# A helical minibinder against a Tox-MPTase4 domain protein

Target, a Tox-MPTase4 domain-containing protein from Lysinibacillus odysseyi, or possibly one domain of it: MAKKLDEKIGGKGAGNSRLPDHMLGKNDADPFRDIYGPGRLSHPEEWESIIKKTKEAGVEVRILDRDIMAYAPKGNGPGQLNIYENASISALRHEYQHFLDDMSKGYPKLEVTYEFKNRIIMELRAYMVEIKEAERIGNKALAEQLWNNYRAERQYLIDAFGPINE

Starting minibinder, 82 residues: MFFYVLPEVMLYYNQVKLYVTDPKDKKELAEILKDAEEIVEKYDEDGDEEKYTKQLEKLLEKLKKLRRKYRKEIERAKRRNR

Predicted complex (target, then binder):
């Protein structure tokens, strides 16, 4: 049923993964790619500027040939930015926002960063960067898809880990 | 992979720690957190994503077992929100 997280998983569409973006349909995690194409081509100066700024802050930047885009906090300093070489600029902006949040909070310990409420807020902030761009260019369908992506991820976190109210 | 499993490890850790009362289980939780931190450091040095994802998955299994042990307390707390 659930798809393994390593590259040894065989078969296309073999199963649902654990992440909300997989629940939104196949490979819809970067919908701006259909609009802008690879960010390094569509927005080369911004792409390079984000990479430079993260490197100057001490973030380890990895360029990947797999469709993965993630800023990984380390809990004791600047984290690691993993960049699919053909990700849209919007996906990079999303992960850059996670870095900015990590930095602005002083690179908190992992147990703080990954409290489910903190993750919900962190993802909202990152999705809002993308949603504002979709609204700016007048693409209502794209803005609604991005809101649906965020709501699905939020719902997964709530279903699995919260709310824990008195 | 690694970046998809690590958040789940930490989310389960944070949930389970709210309900654990047995001192042996509290000690196990502390060890799991230290192990996760060490795995992150080794991943950072070595870069073997498959190896360290499997190690995180073992920690996640330990956390799921602890969660099952305290399942009634967790479910009781969820029902009080209704």
């Amino acid at each position: 049923m659930a798809k393994k997280l390593d590259e040894k998983i065989g078969g296309k569409g073999a199963g649902n993964s654990r992440l909300p973006d997989h629940m939104l349909g196949k490979n819809d995690a970067d919908p701006f790619r259909d609009i802008y194409g690879p960010g390094r081509l569509s927005h080369p100066e911004e792409w390079e500027s984000i990479i430079k700024k993260t490197k100057e802050a001490g973030v380890e930047v990895r360029i990947l040939d797999r469709d993965i885009m993630a800023y990984a906090p380390k809990g004791n300093g600047p984290g690691q930015l993993n960049i699919y070489e053909n990700a849209s600029i919007s996906a990079l902006r999303h992960e850059y926002q996670h870095f900015l949040d990590d930095m602005s909070k002083g690179y908190p310990k992992l147990e703080v960063t990954y409290e489910f409420k903190n993750r919900i807020i962190m993802e909202l902030r990152a999705y809002m960067v993308e949603i504002k761009e979709a609204e700016r260019i007048g693409n209502k369908a794209l803005a609604e898809q991005l809101w649906n992506n965020y709501r699905a991820e939020r719902q997964y976190l709530i279903d699995a880990f919260g709310p824990i109210n008195e | 992979m690694f970046f998809y499993v690590l958040p789940e490890v930490m989310l389960y850790y944070n949930q389970v720690k709210l309900y654990v009362t047995d001192p042996k289980d509290k000690k196990e939780l502390a060890e799991i957190l230290k192990d996760a931190e060490e795995i992150v450091e080794k991943y950072d040095e070595d870069g073997d994503e498959e190896k360290y994802t499997k190690q995180l998955e073992k920690l996640l299994e330990k956390l799921k077992k602890l969660r099952r042990k305290y399942r009634k307390e967790i479910e009781r707390a969820k029902r009080r929100n209704r």

The site combined a strand surface around the target's A70 with helices bearing L110, Y114 and F161, bordered by charged residues. Every complex described here was modeled, and every binding outcome was predicted from those models rather than measured. Each mutant was compared with the reference, the best design up to that point. The first reference was the starting binder, which the prediction could not place reliably on the target.

## Along the first two helices

P7->F + L11->H, both in the binder's first helix, came out behind in the prediction. One mutation replaced a rigid ring with a large aromatic group, and the other made a hydrophobic position more polar. Neither mutant nor reference had a dependable placement, so contacts offered no explanation.

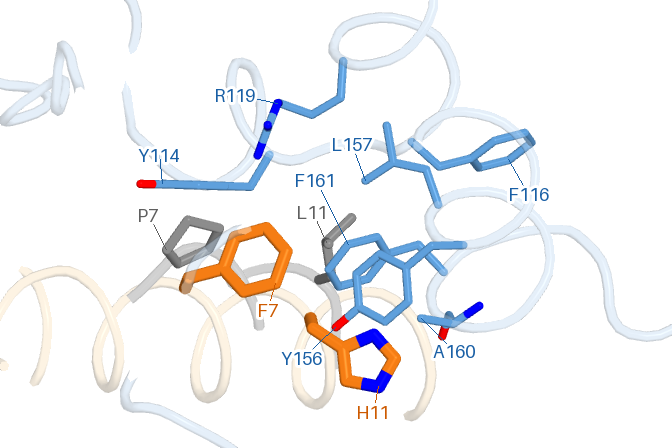
P7->F + L11->H near the target's Y114, F116 and F161, with old side chains gray, new ones orange and target residues blue. Here and below, any dashes link polar atoms that lie close in one sampled model; only those that persist from model to model count as bonds in the text.

L33->S, in the second helix, scored below the reference. Serine is smaller than leucine and less favorable in a helix, which may have mattered, but the binding mode remained undefined.

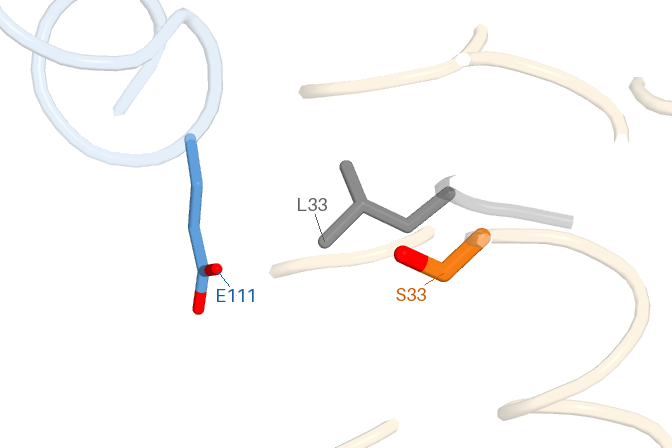
L33->S beside the target's E111.

L18->N came out ahead and became the reference. The binder now had a discernible placement, in which this first-helix asparagine only grazed the target's I164. So light a contact hardly explained the gain; removing a hydrophobic side chain may have discouraged competing arrangements.

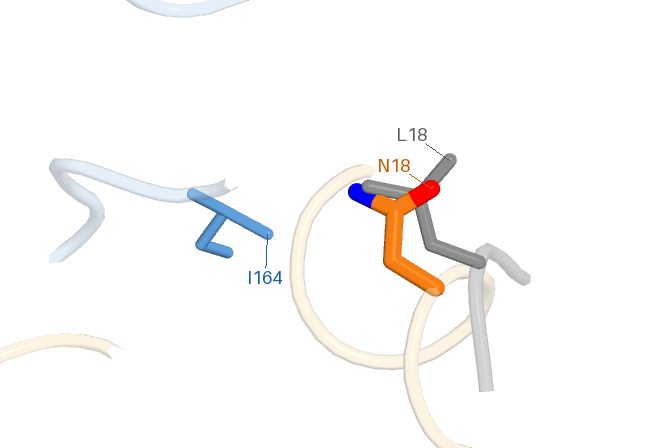
L18->N beside the target's I164.

E8->M + L33->A scored level with the reference and was not kept. The binder shifted, and position 8 exchanged a hydrogen bond to the target's Y156 for faint contact with Y156 and F161. Alanine 33 lost leucine's marginal touch on the target's E111. Either these changes mattered little or they offset one another.

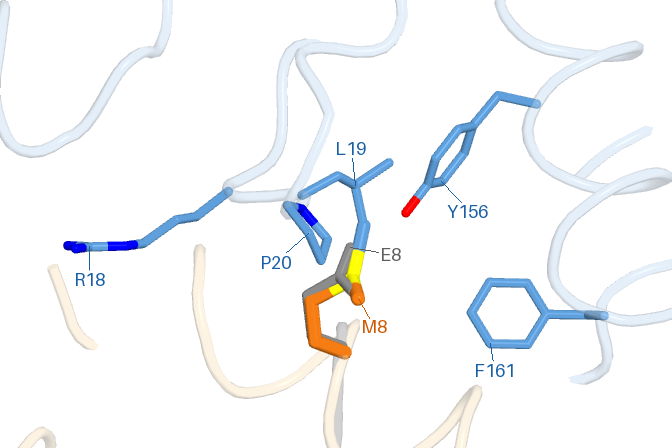
E8->M near the target's Y156 and F161.

## The amino-terminal end of the first helix

F3->P came out far ahead in the prediction and was carried forward. Phenylalanine had rested against the target's A72 and Q80, whereas proline sat against A70, and the binder's Y4 gained a hydrogen bond to the backbone of the target's M69. Proline is well tolerated at the start of a helix, and its compact ring probably let this end fit the strands more closely.

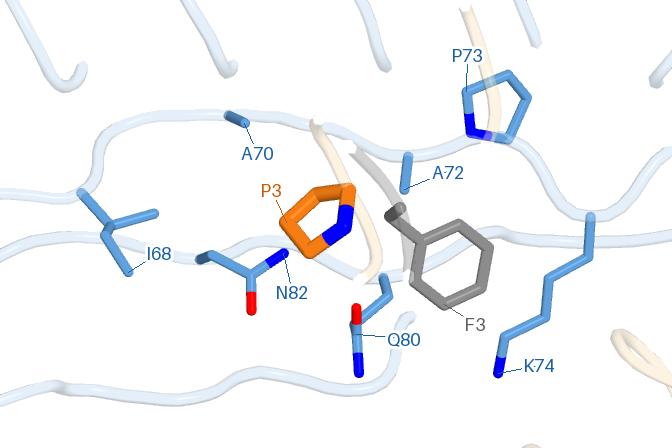
F3->P among the target's A70, A72 and Q80.

L6->A scored below the reference. Leucine had leaned on the target's L110, which alanine could scarcely reach. The binder moved, bringing its L11 against the target's Y114 but losing the P3 and Y4 contacts just described, along with a salt bridge from its E49 to the target's R66. The larger side chain apparently helped support that arrangement.

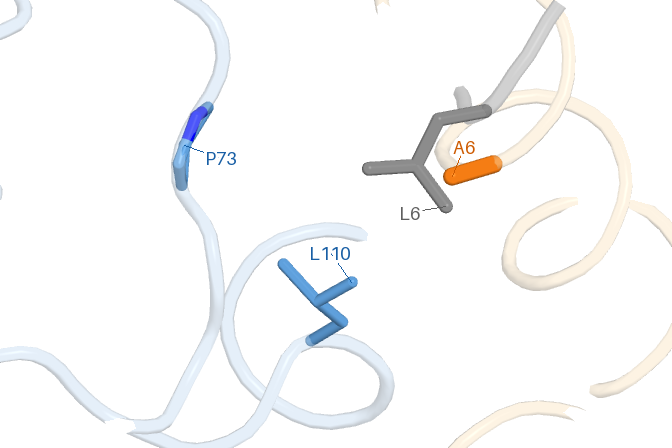
L6->A near the target's P73 and L110.

Y13->D fell far behind, leaving the binder without a reliable placement. Tyrosine had only brushed the target's E111. An aspartate there may have been repelled by that glutamate, or may have weakened the binder's own helix.

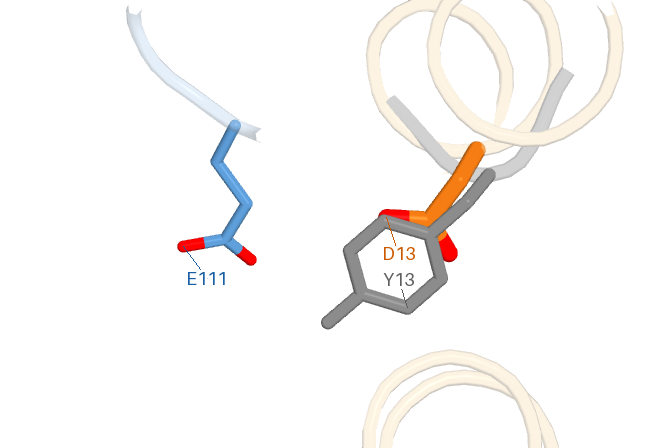
Y13->D beside the target's E111.

E8->P scored above the reference and replaced it. Proline gave up the hydrogen bond to the target's Y156 and made no lasting contact itself. As the binder repositioned, its F2 met the target's K74 and Q80, and its L11 met Y114. Hydrogen bonds were lost from the binder's Y4 to the target's M69, and from its Y43 to R62 and Q80. The benefit was presumably indirect, through the shape of the backbone.

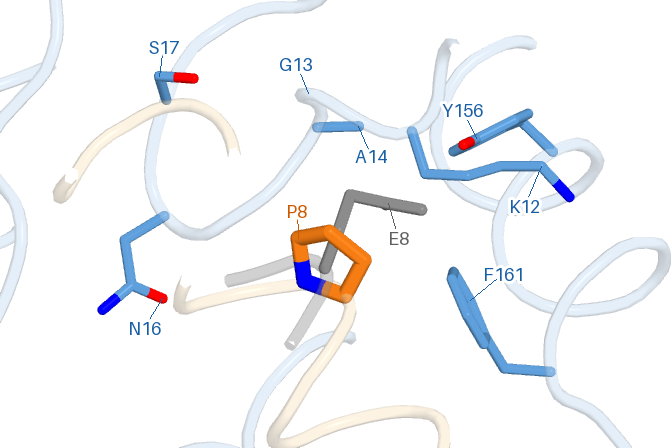
E8->P near the target's A14, Y156 and F161.

## The helical bundle and the polar rim

L33->N + A77->W came out far behind, and the complex no longer settled into a defined arrangement. The binder's L33 had by now been lying against the target's E111, while A77, in the third helix, lightly touched P163. Lost hydrophobic packing and crowding by tryptophan were both plausible causes, but could not be separated.

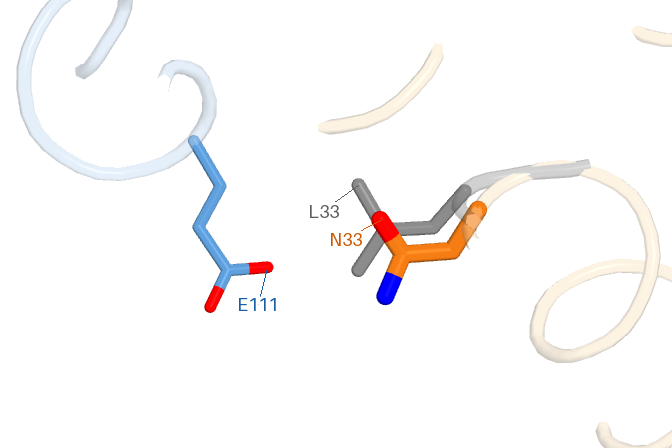
L33->N beside the target's E111, with the mutant laid onto the earlier design's pose.

D44->S, in the second helix, scored far below the reference. Aspartate had formed a salt bridge with the target's K74, despite lying near the like-charged E60. Serine kept contact with K74 through a hydrogen bond, but the binder shifted, losing F2 against the target's K74 and Q80, and L6 against L110. New contacts from the binder's M1 and Y4 did not compensate. In this arrangement, the salt bridge seemed worth the nearby repulsion.

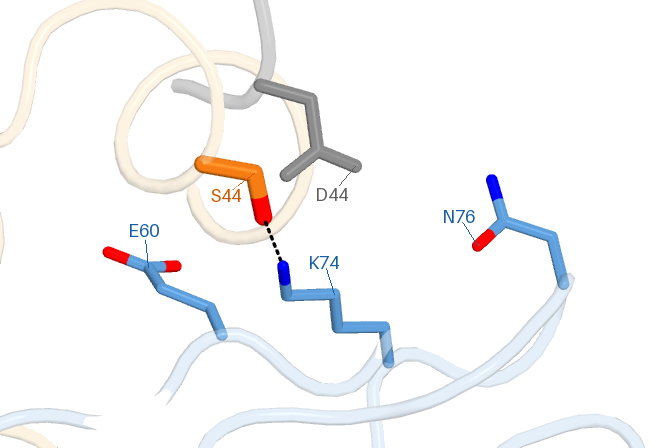
D44->S near the target's E60 and K74.

## The hydrophobic face of the first helix

Y4->I + L11->F came out about even, and the reference stood. Isoleucine retained the target's L5 but lost I9 and I68. Phenylalanine kept leucine's partners, the target's Y114 and F161, and also reached F116, R119 and L157. Elsewhere, the binder's N14 met the target's E111, while its K17 lost a salt bridge to E115. Broader packing at position 11 may have balanced the losses.

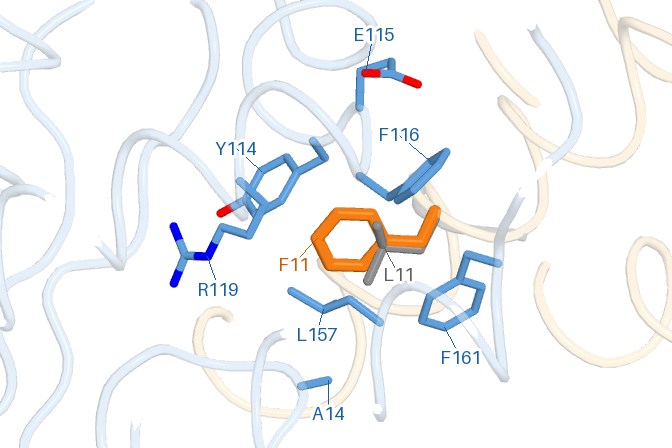
L11->F among the target's Y114, F116, L157 and F161.

P8->Q scored below the reference. Neither residue held a steady contact with the target, yet the binder moved, undoing the F2 and L11 contacts that had arrived with proline. Its Y4, Y43 and D44 found other packing instead. This supported the inference that proline acted through backbone geometry.

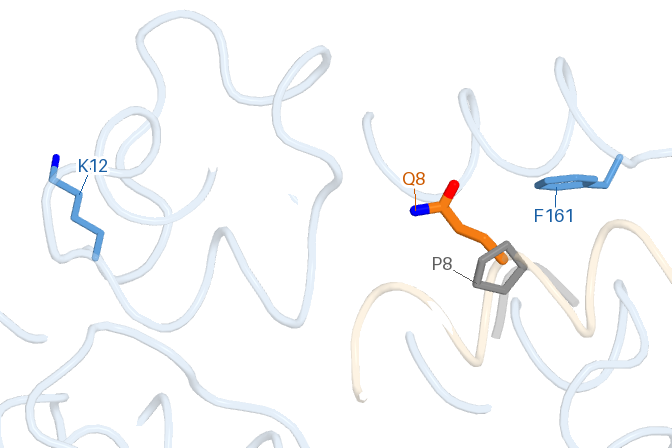
P8->Q near the target's K12 and F161.

## The second helix and adjoining contacts

E37->Y + Y43->N came out ahead in the prediction and was adopted. Glutamate 37 had made no persistent contact. Tyrosine lay against the target's G75 and L110 and hydrogen-bonded to the L110 backbone and E111, a setting suited to a ring with a polar tip. Position 43 gave up its packing and hydrogen bond with the target's E60, only skimming E60, R62 and Q80.

The binder shifted again: P3 reached the target's N82, and Y4 met A70 and regained the M69 backbone bond, while the F2 and L6 packing disappeared. The new Y37 contacts were suggestive, but neither mutation was tested alone.

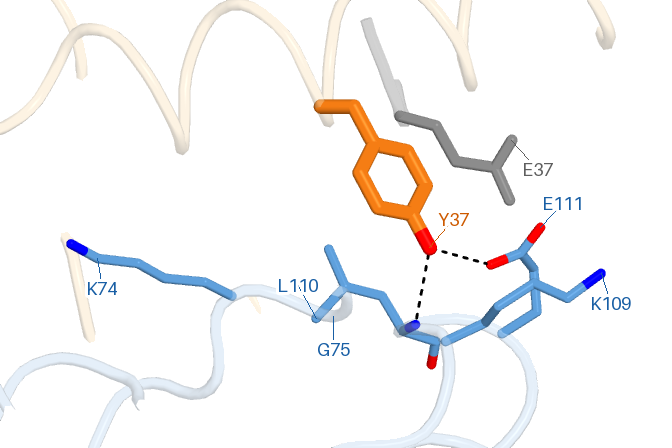
E37->Y near the target's G75, L110 and E111.

Q15->L + D44->S scored above the reference and was retained. Leucine lost glutamine's hydrogen bond to the backbone of the target's A160 but stayed against F161, a natural partner for a hydrocarbon side chain. The binder's K78 lost contact with the target's I164.

In this reference, the binder's D44 had no salt bridge and merely grazed the target's E60 and R62; serine hydrogen-bonded to both E60 and K74. That altered setting might explain the contrast with the earlier D44->S mutant, although leucine's share of the gain remained unknown.

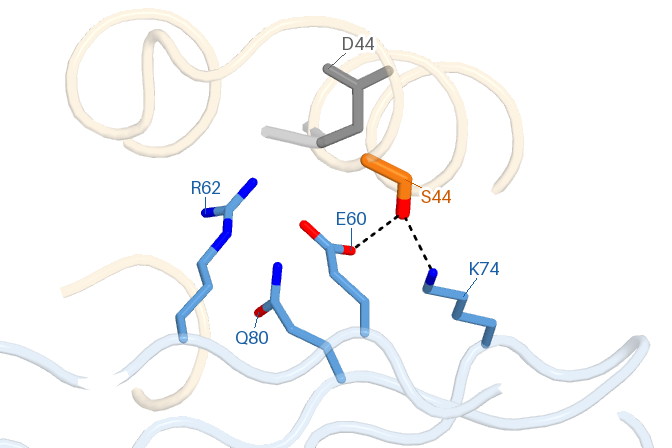
D44->S near the target's E60, R62 and K74.

Y4->F + G47->I came out far behind, with no dependable placement. Tyrosine had nestled against the target's L5, I68 and A70 and bonded to the M69 backbone. Glycine, in a binder loop, had just touched the target's R62. Phenylalanine lacks tyrosine's hydroxyl, and branched isoleucine could have strained the loop, so either mutation might have been responsible.

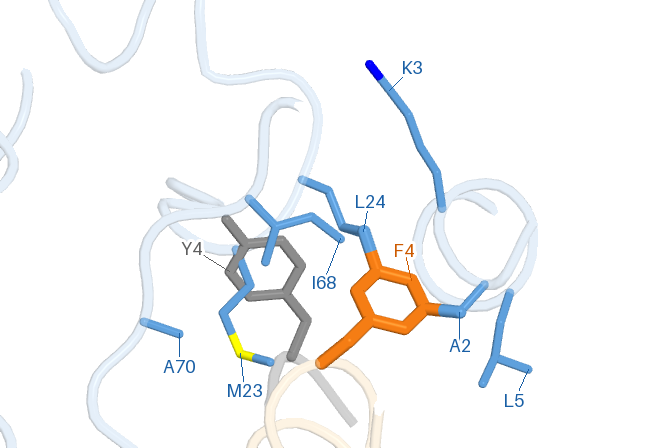
Y4->F among the target's L5, I68 and A70.

## The assembled interface

The best design carried F3->P + E8->P + Q15->L + L18->N + E37->Y + Y43->N + D44->S. It scored far above the start, with a confidently predicted interface.

Final sequence: MFPYVLPPVMLYYNLVKNYVTDPKDKKELAEILKDAYEIVEKNSEDGDEEKYTKQLEKLLEKLKKLRRKYRKEIERAKRRNR

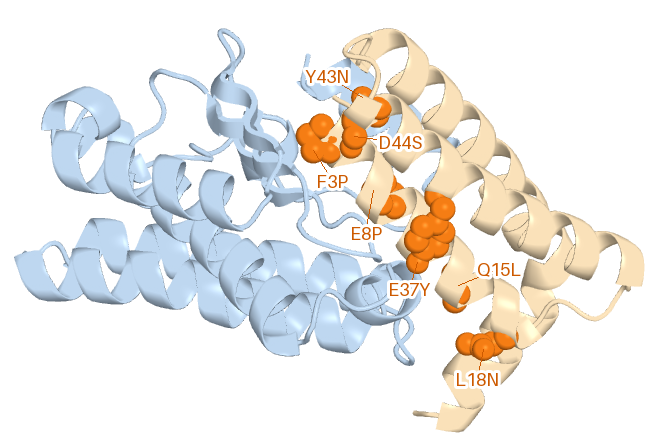
The final complex, with the target pale blue, the binder pale orange and side chains that differ from the start as orange spheres.

The predictions favored compact proline at binder position 3 against the target's A70, and another proline at 8, apparently for shape. The binder's Y4 combined packing with a bond to the target's M69 backbone. Hydrophobic residues at 7, 10, 11, 12 and 15 covered the target's surface around L110, Y114, F116, L157 and F161, with room for leucine or phenylalanine at 11. Polar asparagine was preferred to leucine at 18.

On the second helix, the favored design placed L33 against the target's E111, tyrosine 37 between L110 and E111, and a small hydrogen-bonding residue at 44 between E60 and K74. The binder's N14, E49 and K78 added polar links to the target's E111 and Y114, R66, and D159 and A160, respectively.

The predictions argued against aspartate at 13, small polar residues at 33, and changing Y4 and G47 together to phenylalanine and isoleucine. They also cautioned against shortening L6 while it lay on the target's L110, or removing D44 while it still paired with K74.